The target is a bacterial carbonic anhydrase: MELSSQTEREPLLSPRSRYAGTPIEELLLFHNEGKDASGICERPQLIVSLCMDQRISLHLPEGFAYTLRTPGSRIQGLEFAVSYAIAMGEVRTLAIIGHTDCAMTKVKEVKRCFVRRLDTWHTGWSAKDALRHFNRWAPTFYIENIEQHVRIQADWISGIFPDLLVAPMIYQVEDHHLYLLEENGSSL

The starting design was a 67-residue minibinder: NPFDYFDEGFVRFHRFLDYFLVYLLKHGGITYFEAEDIYDALIDSFVSWFDNDEDFDEELEEILDDD

Computed backbone of the complex, before any changes:
Amino acid sequence: MELSSQTEREPLLSPRSRYAGTPIEELLLFHNEGKDASGICERPQLIVSLCMDQRISLHLPEGFAYTLRTPGSRIQGLEFAVSYAIAMGEVRTLAIIGHTDCAMTKVKEVKRCFVRRLDTWHTGWSAKDALRHFNRWAPTFYIENIEQHVRIQADWISGIFPDLLVAPMIYQVEDHHLYLLEENGSSL
Amino acid sequence: NPFDYFDEGFVRFHRFLDYFLVYLLKHGGITYFEAEDIYDALIDSFVSWFDNDEDFDEELEEILDDD
């Protein structure tokens, strides 16, 4: 008995995708499909927002992207960086990339450790200072659902820069691949 | 549990604020500058409300307790 499994190769993106022919498609070709990234780009083609997590590394040519890193790939608060890249780098595309296994989904669980370590490691902060800091900022960075979070961030920045092409994405740490979040029919 | 009360209230408030301001931004009800002003003012006010010295000191003592 012989099994023959030949599937026709599908295009990476539908020709009707809003991202077809854009730097988002190039990003997927470089990172997911292993397109040769040994070259150097003279100018960035897009902005890439990533989590600060060190496991998140993209296979891209040098100079291909402006790169922003925050806890959980939060873009709220980085509007100047985005506006600067638009104005001075002449980019018109932004990828917002959250990731699976993000520490910000568990930030509520680390309060004790955070406070004690900042106090113990001679940072110049007392435990009192550390607790005030945590209480002010941890809720801002807390992520209940990574896909919902990335969609909210994309909607936020799209509301500020309506002509910016924004792609909400997930980096799956388990397979090291990027996945576009499909547009669903629900409201905010 | 007083520690969970603070976190729960803050998270719910942040999510509400995120969705509400995004809606207004996308429908032209506010500008970015208005959204930032509203966000900062309400978050800072909410943080000030939760900076109750008695609850804060109790939480700090619990965090520093080795047991």

All structures and outcomes here were computed, with a prediction's interface score standing in for laboratory measurements of binding.

## Mutant 1: D66W

D66W left the score about level with the starting design, the current lead. Near the binder's C-terminus, Asp66 had formed a salt bridge with target Arg116. Tryptophan instead lay against target Arg112 and made a backbone hydrogen bond to it, while binder Glu62 lost its own. The exchange seemed even and was not kept.

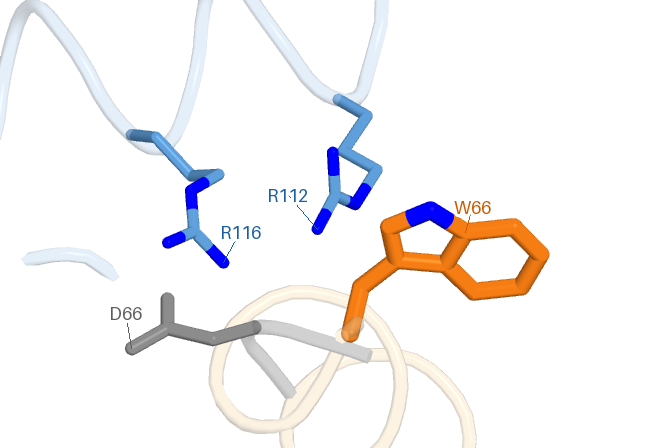
D66W beside target Arg112 and Arg116, with the old side chain gray, the new one orange and target residues blue. In every panel, a dashed line is a polar contact in that particular model; the text goes by what most predictions agree on, which may be fewer bonds.

## Mutant 2: R15P

R15P was far inferior by the score. Binder Arg15, in helix 1, had only grazed target Tyr142, yet the mutant could not be placed reliably on the target. Proline lacks the backbone NH that a helix needs, so distortion of helix 1 was the likely cause.

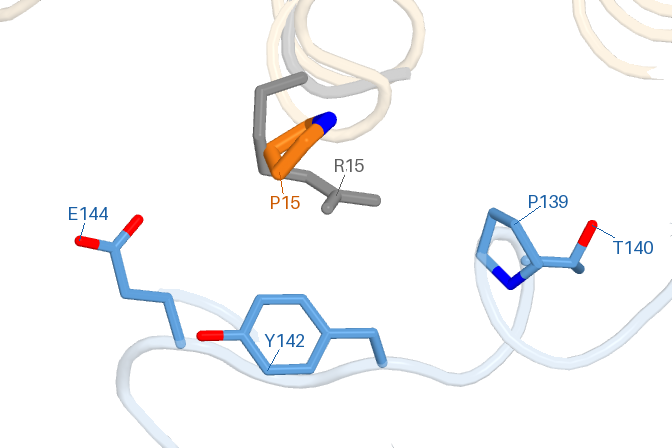
R15P with target Pro139, Thr140, Tyr142 and Glu144.

## Mutant 3: K26Y, Y32K, F56W

Together, K26Y, Y32K and F56W scored much like the current lead, which stayed. Binder position 26 traded a salt bridge with target Asp155 for a hydrogen bond to its backbone. In helix 2, the new lysine lost target Glu79 but retained Ile160. In helix 3, tryptophan left target Lys128 and Leu131, kept Arg132 and reached Asn135. Binder Arg15 gained hydrogen bonds to the target backbone, perhaps offsetting the losses.

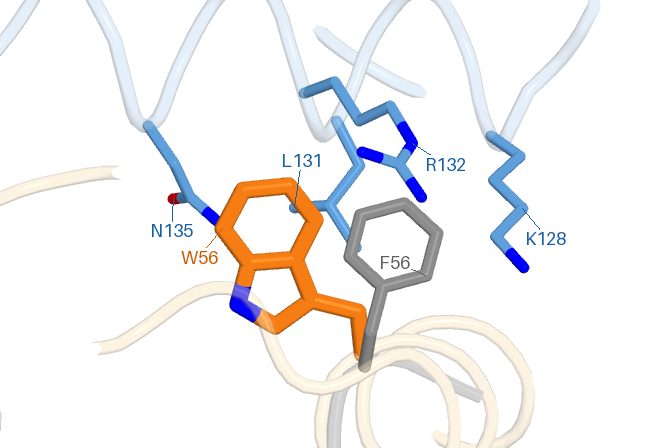
F56W with target Lys128, Leu131, Arg132 and Asn135.

## Mutant 4: Y32A, I43P, D66N

By the score, combining Y32A, I43P and D66N was inferior, and the binder's position became uncertain. Alanine removed the tyrosine that met target Glu79 and Ile160, and asparagine removed the charge paired with target Arg116. Since earlier replacements at both positions were tolerated, proline in helix 2 was the main suspect, though it was never tested alone.

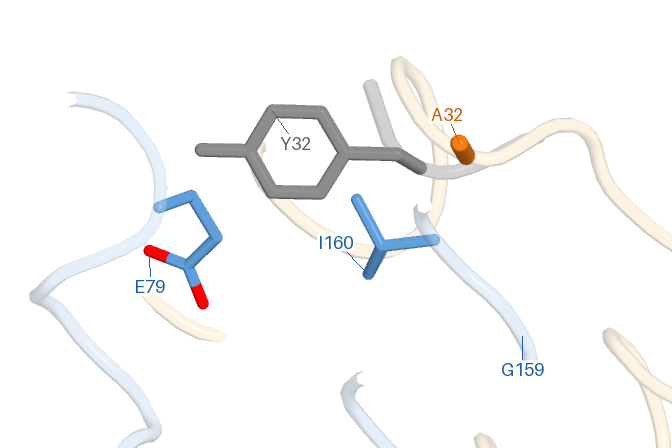
Y32A with target Glu79, Gly159 and Ile160.

## Mutant 5: F10K

F10K made no real difference to the score and was set aside. Like the phenylalanine in helix 1, lysine rested on target Pro139, and it added a hydrogen bond to the backbone of Asn135. Its long hydrocarbon stem apparently substituted for the ring.

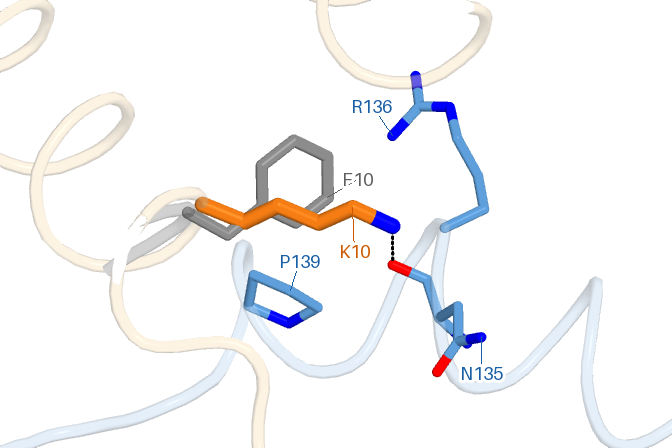
F10K with target Asn135, Arg136 and Pro139.

## Mutant 6: Y19I, V22S, E59Y

The mutant carrying Y19I, V22S and E59Y was inferior by the score, with no dependable binding arrangement. Binder Tyr19 had hydrogen-bonded to target Gln148 and covered Ile152, binder Val22 had touched target Asp155 and Trp156, and binder Glu59 had paired with target Lys111. Any of these changes could have contributed.

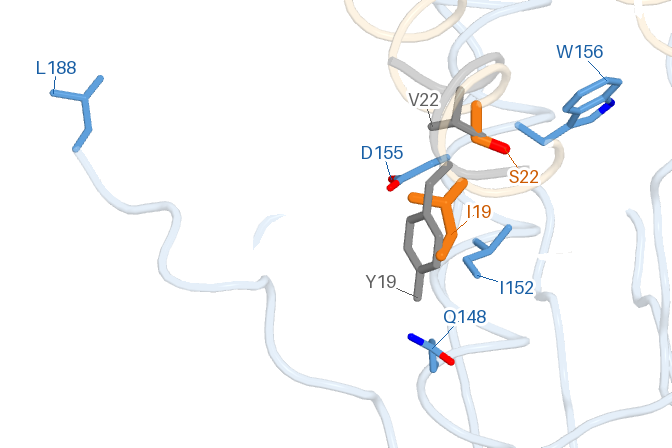
V22S and Y19I with target Gln148, Ile152, Asp155, Trp156 and Leu188.

## Mutant 7: R15H, L25E, L60F

R15H, L25E and L60F gave a far inferior score and no trustworthy complex. Binder Leu25 had sat on target Trp156, Gly159 and Ile160, a nonpolar patch ill suited to glutamate's charge. Phenylalanine may also have crowded the site of binder Leu60, against target Ala127, Lys128 and Leu131. Their effects could not be separated from that of the histidine.

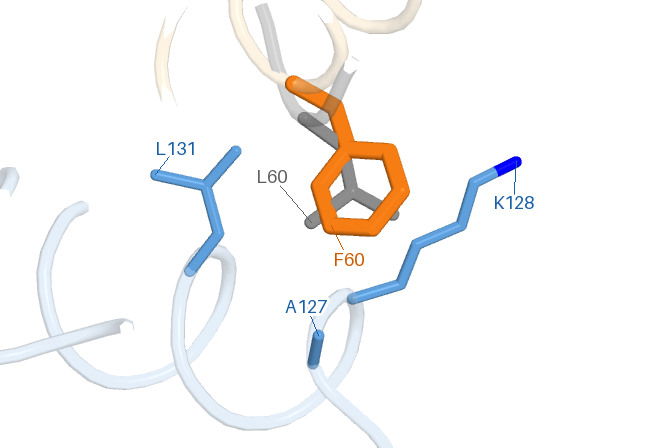
L60F with target Ala127, Lys128 and Leu131.

## Mutant 8: H14Y

With H14Y the score was essentially unchanged, and the current lead stood. Histidine and tyrosine both leaned from helix 1 onto target Pro139, suggesting that either ring would serve.

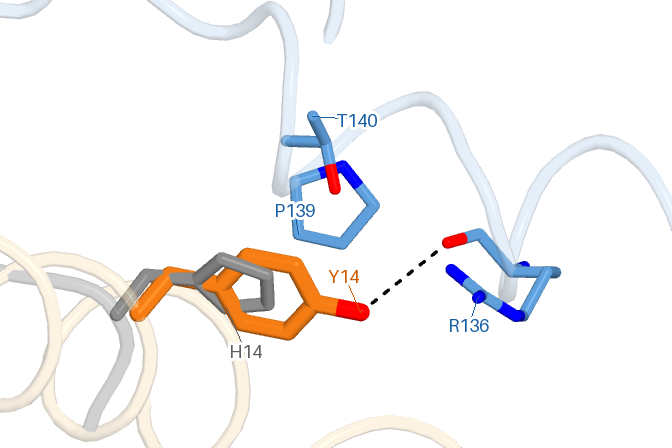
H14Y with target Arg136, Pro139 and Thr140.

## Mutant 9: Y19P, Y32L, L64F

Y19P, Y32L and L64F proved inferior by the score, leaving the docking unresolved. Proline displaced the tyrosine on target Gln148 and Ile152 and may have bent helix 1. Leucine could not repeat binder Tyr32's hydrogen bond to target Glu79, and phenylalanine added bulk where binder Leu64 met target Ala127. No single cause was isolated.

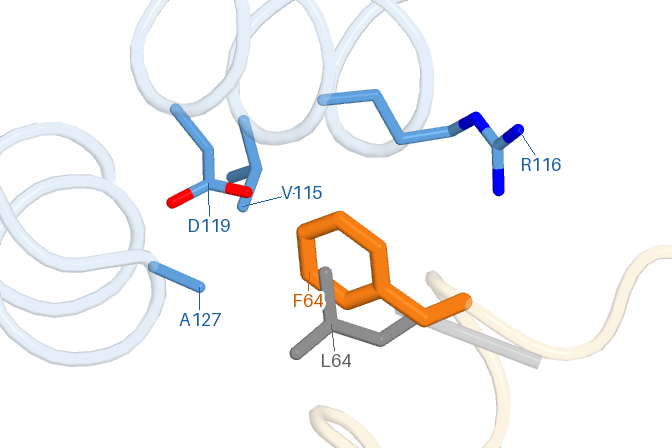
L64F with target Val115, Arg116, Asp119 and Ala127.

## Mutant 10: L25Q

L25Q alone was inferior by the score, and the binder no longer settled convincingly on the target. Glutamine put a polar amide where leucine had covered target Trp156, Gly159 and Ile160. This patch therefore seemed to need a hydrophobic partner, consistent with the mutant containing L25E.

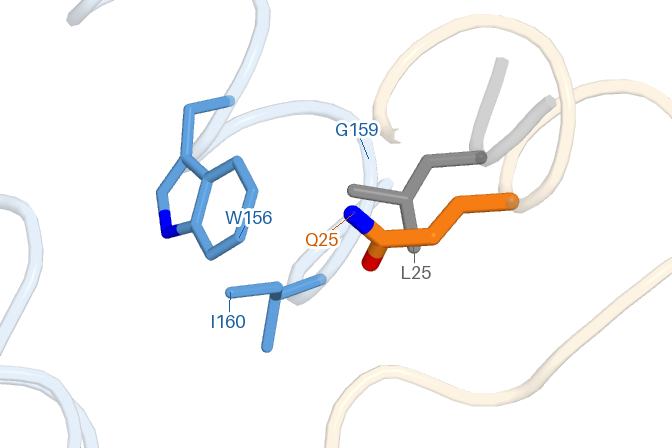
L25Q with target Trp156, Gly159 and Ile160.

## Mutant 11: L25F, Y32E, I63E

The score rated the combination of L25F, Y32E and I63E far inferior, and no credible complex emerged. Phenylalanine kept binder position 25 hydrophobic but changed its shape. One new glutamate risked repelling target Glu79. The other replaced binder Ile63, which had nestled among target Lys111, Arg112, Val115 and Leu131. Each was a plausible liability.

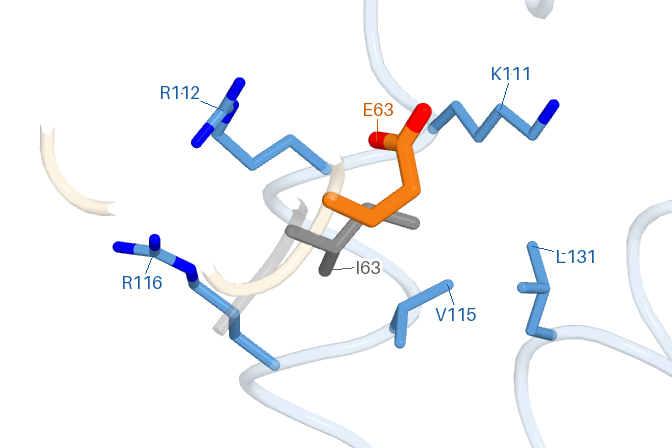
I63E with target Lys111, Arg112, Val115, Arg116 and Leu131.

## Mutant 12: F6Q

F6Q tied roughly with the current lead by the score and was not adopted. Neither side chain, early in helix 1, held a steady contact with the target, which probably explained the indifference.

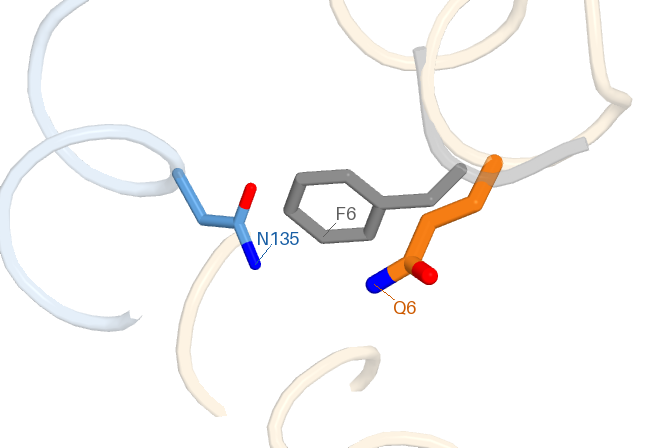
F6Q with target Asn135.

## Mutant 13: V22T

V22T was superior by the score and became the current lead. Threonine has valine's branched shape, with a hydroxyl replacing one methyl, and it still touched target Asp155 and Trp156. Elsewhere, binder Asp18 gained a salt bridge with target Arg74, while binder Leu21 slipped off target Trp156. A partly polar residue may suit this spot, but the contacts did not clearly explain the gain.

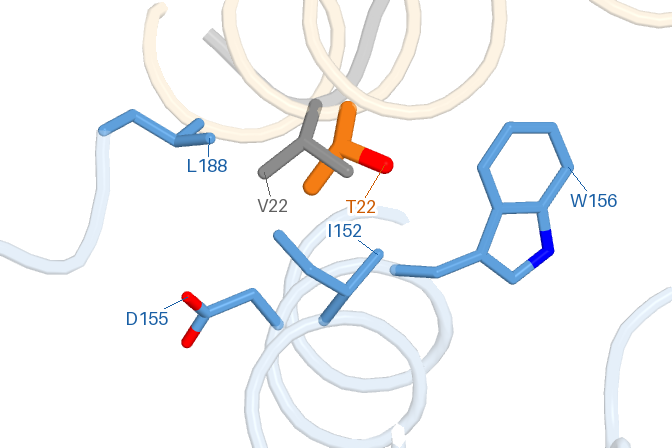
V22T with target Ile152, Asp155, Trp156 and Leu188.

## Mutant 14: E59Y

Added to the V22T lead, E59Y was inferior by the score. In helix 3, tyrosine still touched target Leu131, but glutamate's salt bridge with target Lys111 became a hydrogen bond and packing. Binder Asp66 also lost its bridge to target Arg116, although binder Asp57 gained one to target Lys128. This basic surface appeared to prefer an acid at position 59.

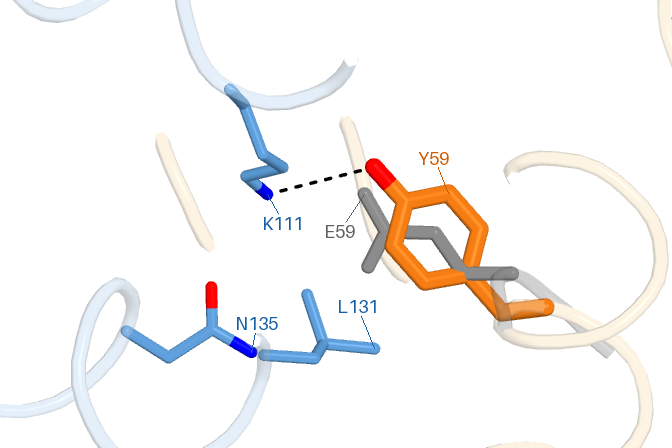
E59Y with target Lys111, Leu131 and Asn135.

## Mutant 15: F3D, D7V, D18M

F3D, D7V and D18M, all in helix 1, were far superior by the score and joined V22T in the current lead. Binder positions 3 and 7 had lacked steady contacts; now aspartate brushed target Lys111 and valine lay against Lys108. Methionine gave up Asp18's salt bridge to target Arg74 and hydrogen bond to Gln76, packing instead against Gln76 and Trp156. Binder Phe6, Glu8 and Phe10 also gained contacts. Broader nonpolar packing may have outweighed the lost polar bonds, but the credit belonged to the three jointly.

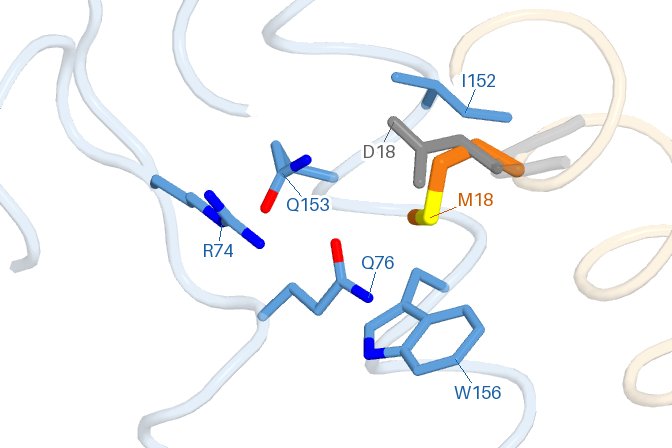
D18M with target Arg74, Gln76, Ile152, Gln153 and Trp156.

## Mutant 16: F10N, L21E, L60A

Against the new lead, F10N, L21E and L60A were far inferior by the score. Asparagine kept target Pro139 but lost Arg136 and Thr140. Glutamate scarcely reached target Trp156, where binder Leu21 had again been resting, and alanine fell short of target Leu131. Thinner packing at three sites offered a likely explanation.

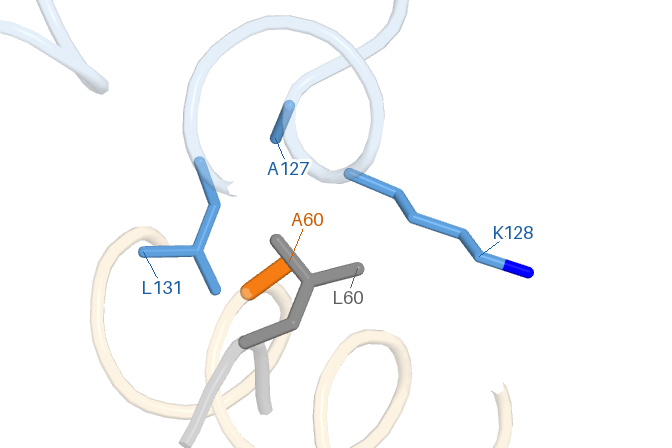
L60A with target Ala127, Lys128 and Leu131.

## Mutant 17: V11I

V11I scored as superior to the current lead and was carried forward. Isoleucine in helix 1 preserved valine's contacts with target Pro139 and Tyr142 and also reached Lys108. Its extra carbon presumably filled the space between them.

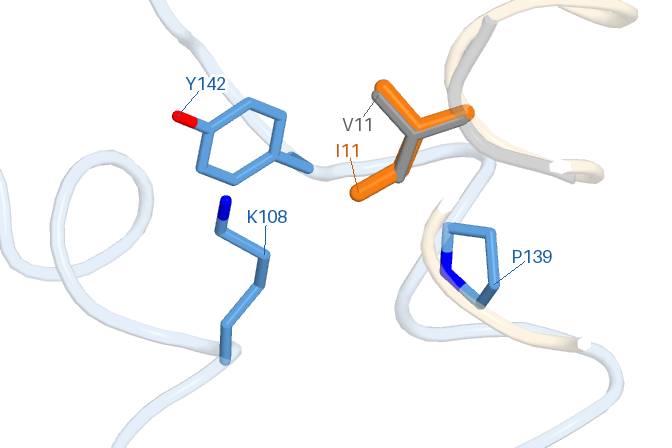
V11I with target Lys108, Pro139 and Tyr142.

## What this target wants

The best design carried F3D, D7V, V11I, D18M and V22T, and was far superior to the start by the score, with a confidently predicted interface: NPDDYFVEGFIRFHRFLMYFLTYLLKHGGITYFEAEDIYDALIDSFVSWFDNDEDFDEELEEILDDD

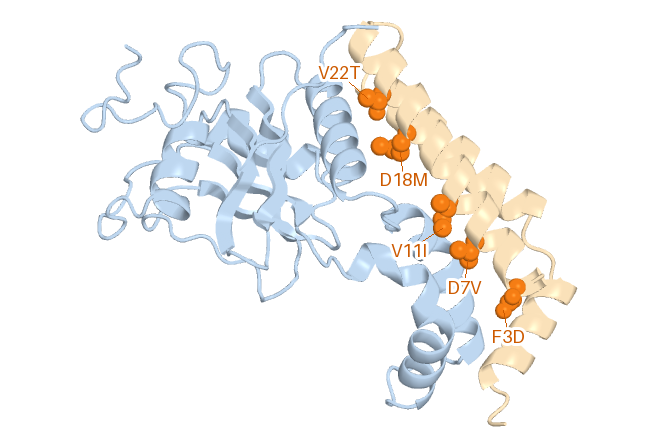
The final complex, with the target pale blue, the binder pale orange and side chains differing from the start as orange spheres.

The predictions favored hydrophobic coverage of two target patches by helix 1. Around target Trp156, that meant binder Met18, Leu21 and Leu25, with Thr22 alongside and Tyr19 on target Ile152. Around target Pro139, it meant binder Val7, Phe10 and Ile11. Single replacements supported leucine at 25, threonine at 22 and isoleucine at 11 most directly.

On helix 3, the favored designs kept binder Phe56, Leu60 and Ile63 around target Leu131, although the evidence came only from combined replacements. Binder Glu59 paired with target Lys111 was preferred over tyrosine. Binder positions 6, 14 and 66 tolerated the alternatives tried, and position 10 accepted lysine.

The predictions argued against proline within helices and polar residues at position 25. Less certainly, they disfavored putting acids or much smaller side chains in place of the leucines and isoleucine that covered the target's nonpolar patches.